User: Which surface of the target does this binder cover? The target is gluconokinase from Betaproteobacteria, and the design is a 75-residue minibinder.

Target: MSSRAVTWIVVMGVSGCGKSRVGALIAQKLRLPLIEGDEFHPEGNRARMKSGIALTDADRAGWLTGLGAQLQSRPGGAVLTCSALKASYRDRLRAAAPGLRFAWLALDAASAQARVGQRAEHFFPAGLVATQFEALEPPQSEPGVLRLDALLAPELLADSVVHWLAGAGVDEITRQ

Starting binder: MSRKLRLHFAYNRILGKIELAEHRFFKVSVRVVQRLEAEGDGEGLRRFRRAANRVLLEFAEIRRSLREAFLRLLS

Advisor: Its two helices cover the target's R147 to D149 strand, the helix bearing L156 and H163, and a stretch reaching past F133 to the F123 loop. Every structure and binding effect described here is a computational prediction, not a measurement. Each round is compared with the parent, the best design so far.

User: Is the binder swap N12Q an improvement or a regression?

Advisor: A predicted regression. The binder's N12 hydrogen-bonds to the target backbone at both R147 and D149. Glutamine, one carbon longer, still bonds to R147 but keeps only the D149 backbone bond. Binder residues K4, L5 and H8 also lose packing, which suggests that the longer amide seats the helix less well.

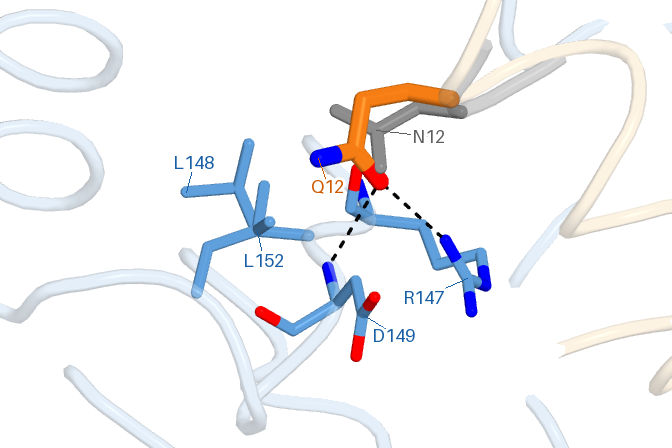
N12Q is shown with the old side chain gray, the new one orange, and target residues R147, L148, D149 and L152 blue. In every panel, a dashed line is a polar contact in that particular model; the discussion ignores those that don't recur across predictions.

User: Is N12E an upgrade or a downgrade?

Advisor: A large upgrade in predicted binding. Like glutamine, glutamate packs against the target's L148 and D149 and bonds to the D149 backbone, but it turns the hydrogen bond with R147 into a salt bridge. The two are nearly the same size, so charge probably makes the difference. N12E becomes the parent.

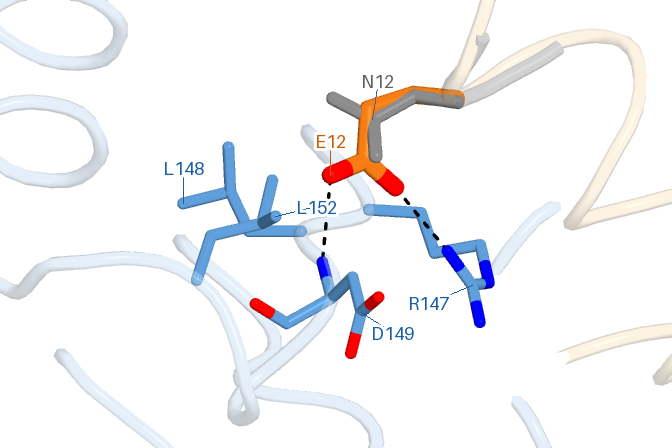
N12E is shown beside the target's R147, L148 and D149.

User: What happens to binding with F9N/N53W?

Advisor: It is predicted to go up. N9 gives up the contacts F9 makes with the target's L146, S160 and H163. On the second helix, W53 trades asparagine's bonds to the target's F123 and F124 backbone for broad packing against A110, Q113 and the loop from H122 to P125. The binder shifts, bringing its F26 against the target's A109 and F124. Neither swap can be credited alone, and both carry forward.

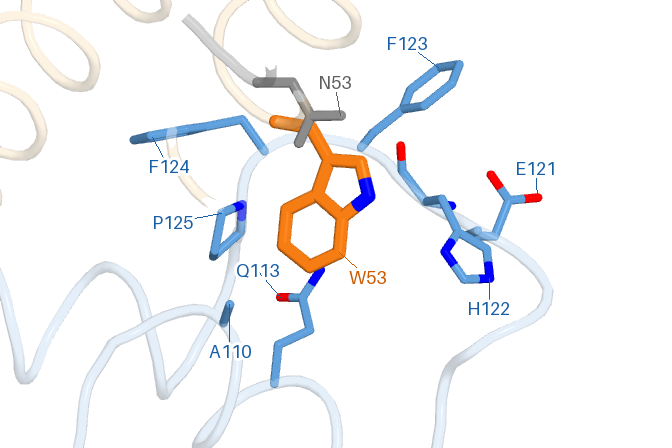
N53W is shown with the target's A110, Q113 and E121 through P125.

User: What verdict would you give R6N/E12Q?

Advisor: Strongly unfavourable; computed binding falls. Binder position 6 has no lasting target contact either way, while Q12 loses the salt bridge and the D149 backbone bond, merely grazing the target's R147. The earlier swaps at position 12 point to the lost charge, though R6N may contribute.

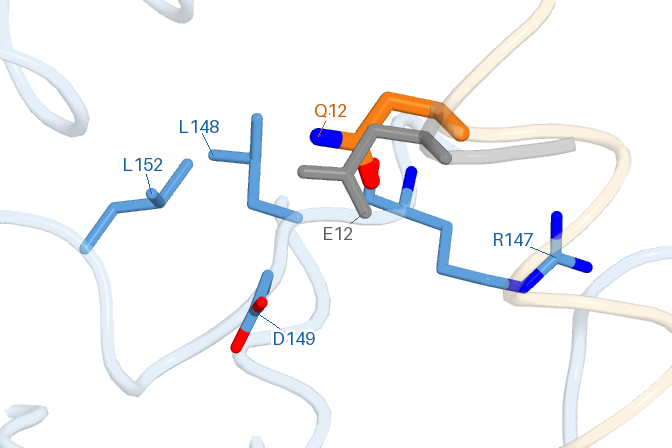
E12Q is shown near the target's R147, L148 and D149.

User: What would you anticipate from F26A?

Advisor: A steep decline in predicted binding. F26, on the first helix, fills a hydrophobic patch formed by the target's A109, F124, P125, A130 and F133. Alanine only brushes F124, presumably leaving that patch poorly covered.

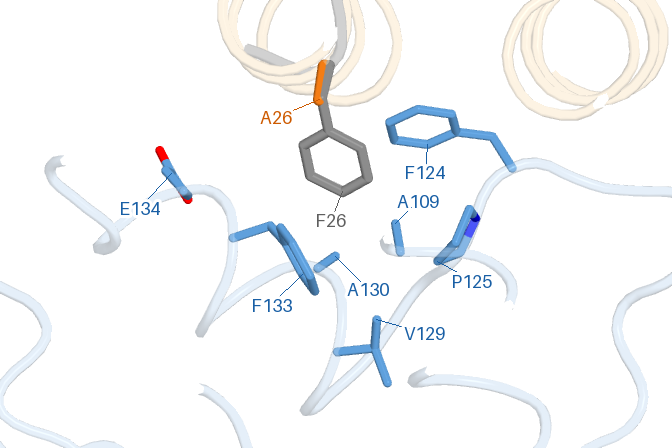
F26A is shown among the target's A109, F124, P125, A130 and F133.

User: Does L15K improve on the parent or regress?

Advisor: It regresses sharply in the prediction. The binder's L15 rests against the target's D149, so lysine might seem to offer a salt bridge, but the variant has no reliable placement and thus no contacts to interpret. One possibility is that a positive charge sits badly near the target's R147.

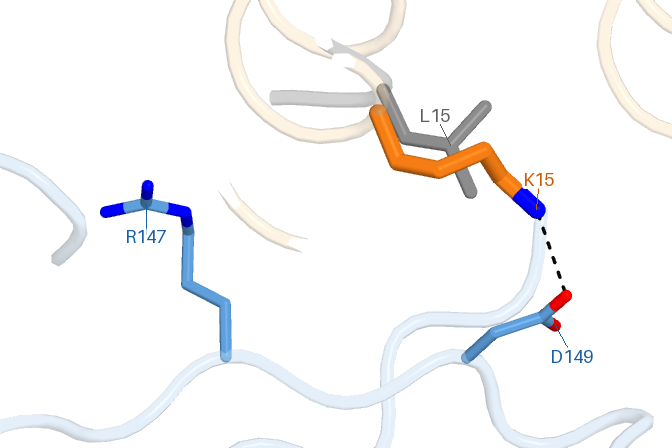
L15K is shown with the target's R147 and D149.

User: Would W53D be an upgrade or a downgrade?

Advisor: Neither; it is modelled as a sideways move. Aspartate loses much of tryptophan's packing but hydrogen-bonds to the target's H122 and the backbone of F123 and F124. This loop seems to accept polar bonds in place of a broad ring. The parent keeps W53.

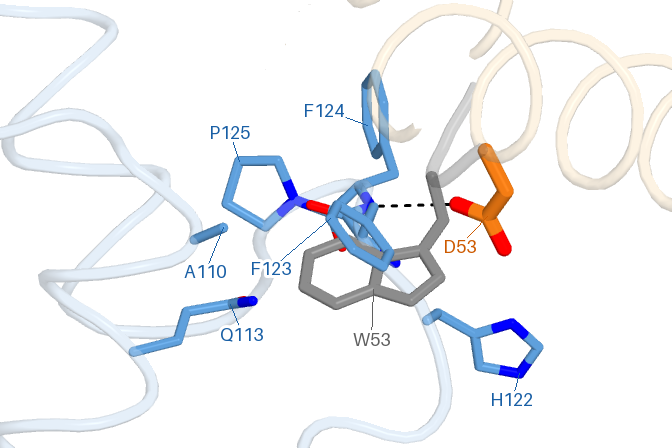
W53D is shown beside the target's H122, F123, F124 and P125.

User: What does L5F do to binding?

Advisor: It is expected to stay put. Near the binder's N terminus, L5 touches the target's H163, and phenylalanine also reaches D159 and S160. Extra contact with these polar residues apparently adds little, and L5 stays.

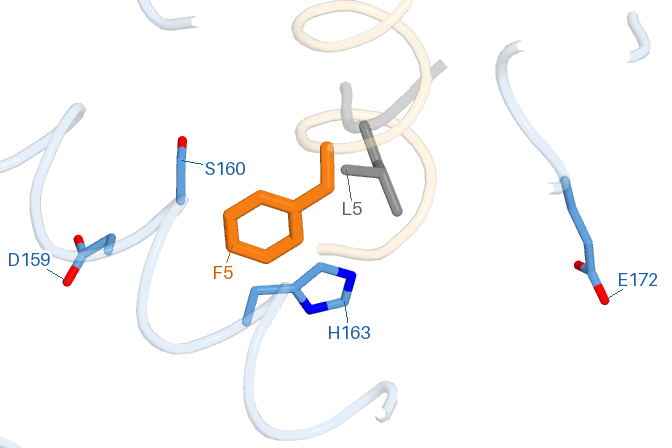
L5F is shown with the target's D159, S160 and H163.

User: What is the verdict on A60G?

Advisor: Unfavourable; predicted binding goes down. A60, in the second helix, just skims the target's D108 and A110, and glycine loses even that. The binder's R49 also lets go of the target's F123 and F124, although its R63 gains a salt bridge to D108. Glycine's flexibility may unsettle the helix that positions these residues.

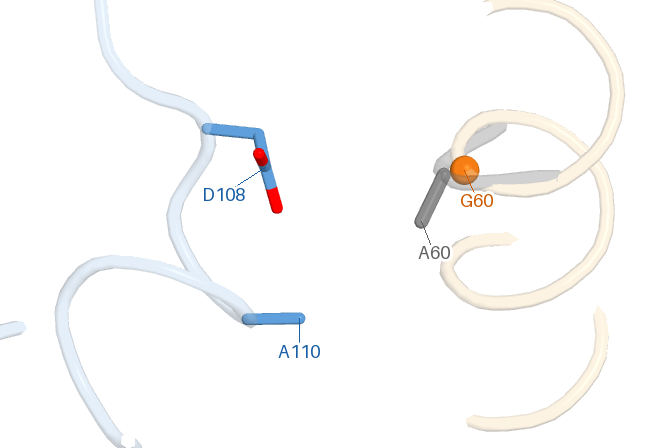
A60G is shown opposite the target's D108 and A110.

User: And what would you expect from A60W?

Advisor: Essentially no change in computed binding. Tryptophan lies against the target's A110 and hydrogen-bonds to S111, so there is room for bulk but no evident reward. Keeping a steady helix may matter more here than contact. A60 remains.

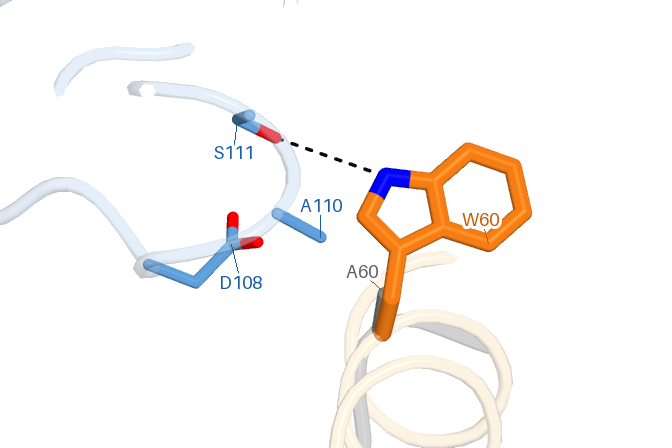
A60W is shown with the target's D108, A110 and S111.

User: Is L20I an improvement or a regression?

Advisor: Neither; it is predicted to perform on par. The binder's L20 leans on the target's Q140, which isoleucine hardly reaches. That contact appears to count for little, and the parent is unchanged.

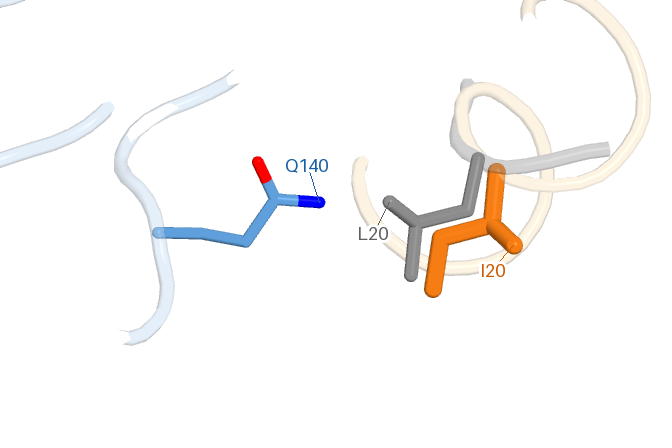
L20I is shown next to the target's Q140.

User: Is F26Q a step up or down?

Advisor: A long step down in modelled binding. Of the hydrophobic target patch that phenylalanine covers, glutamine touches only F133. Taken with F26A, this suggests that the site needs a broad nonpolar surface, which neither a methyl group nor a polar chain supplies.

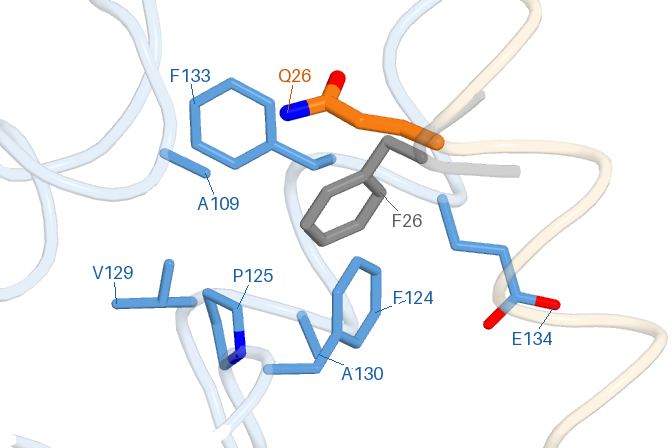
F26Q is shown among the target's A109, F124, P125 and F133.

User: What happens with F26Y/R67L?

Advisor: Predicted binding drops heavily, and no dependable bound arrangement emerges. Tyrosine adds a hydroxyl to a ring that sits in a nonpolar patch. Leucine cannot make the salt bridge to the target's D149 formed by R67, which also lies against L151 and L152. Either swap, or both, could be responsible.

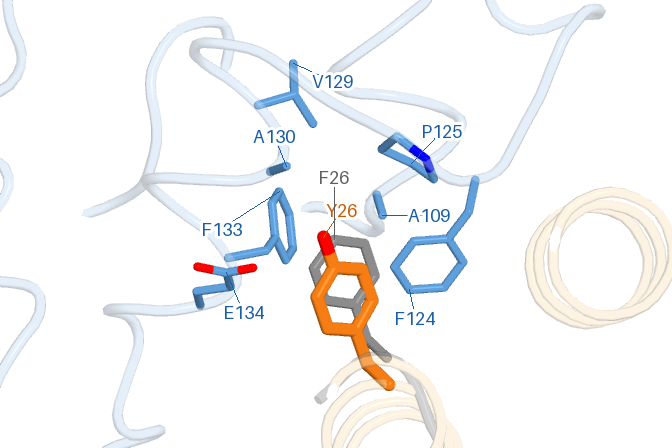
F26Y is shown with the target's F124, P125, A130 and F133.

User: How would you judge R6S?

Advisor: Neutral; computed binding is flat. Neither arginine nor serine holds a steady contact with the target, and R6 stays. This tolerance supports the inference that E12Q drives the loss in R6N/E12Q.

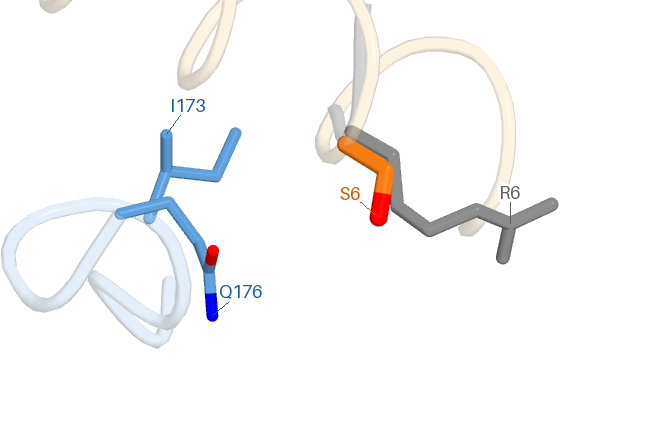
R6S is shown with the target's I173 and Q176.

User: What outcome would you anticipate for Y11I/R49M?

Advisor: A large predicted decline. In the parent, Y11 hydrogen-bonds to the target's D149 and contacts L152, while R49 lies along the target's F123 and F124 and bonds to the F124 backbone. Both replacements remove polar side-chain groups, which could loosen two separate parts of the interface. The variant cannot be placed with confidence, however, and the two effects cannot be separated.

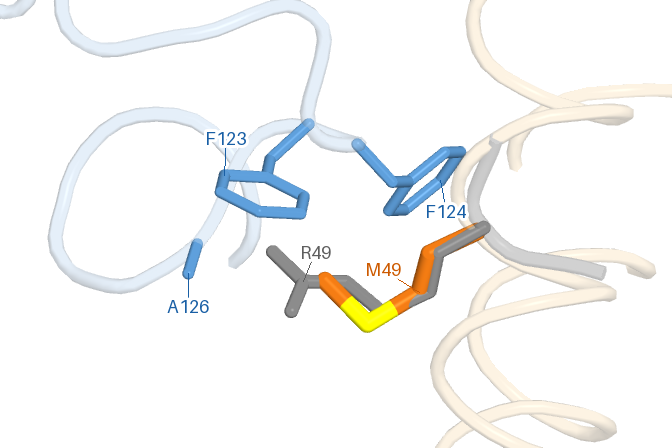
R49M is shown beside the target's F123, F124 and A126.

User: Is E19D an improvement or a regression?

Advisor: A predicted improvement. Both acids touch the target's W104 and form a salt bridge with R147, so those contacts alone do not explain it. The shorter side chain may let the first helix settle differently: the binder's L15 gains contact with the target's R147, L20 with P138, and E22 with the A109 backbone. E22 also escapes the like charge of the target's D108, though the binder's Y11 and H23 lose some packing. E19D is kept.

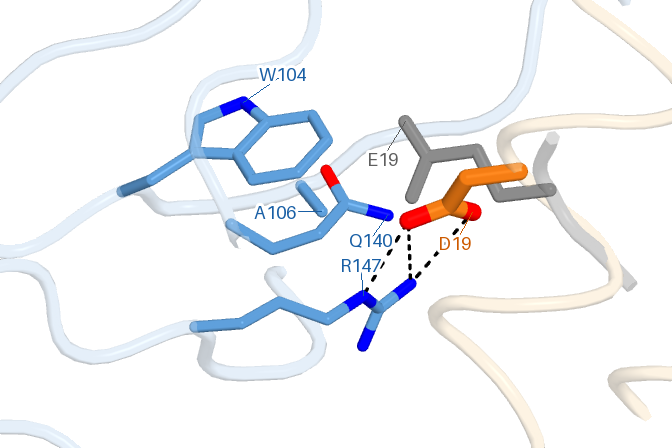
E19D is shown with the target's W104, A106, Q140 and R147.

User: Which design comes out best overall?

Advisor: The F9N/N12E/E19D/N53W variant, which has a confidently modelled interface and is predicted to bind far better than the start.

Final binder: MSRKLRLHNAYERILGKIDLAEHRFFKVSVRVVQRLEAEGDGEGLRRFRRAAWRVLLEFAEIRRSLREAFLRLLS

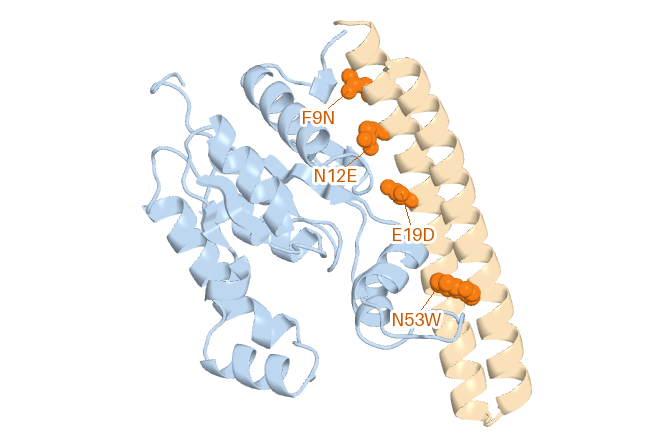
The whole final complex is shown with the target pale blue, the binder pale orange, and side chains that differ from the start as orange spheres.

User: What does this target want from a binder?

Advisor: The predictions favour acids facing the target's R147, with glutamate at binder position 12 and aspartate at 19, and phenylalanine at 26 to cover the hydrophobic patch around the target's F124 and F133. Leucine suits binder position 15 far better than lysine. The binder's Y11, R49 and R67 seem worth keeping for their polar bonds, though that evidence comes only from paired swaps.

Binder position 53 can meet the target's loop with either aromatic packing or hydrogen bonds, while 5, 6 and 20 tolerate the swaps tried without gaining. The predictions argue against a neutral amide at 12, lysine at 15, a small or polar side chain at 26, and glycine in the helix at 60.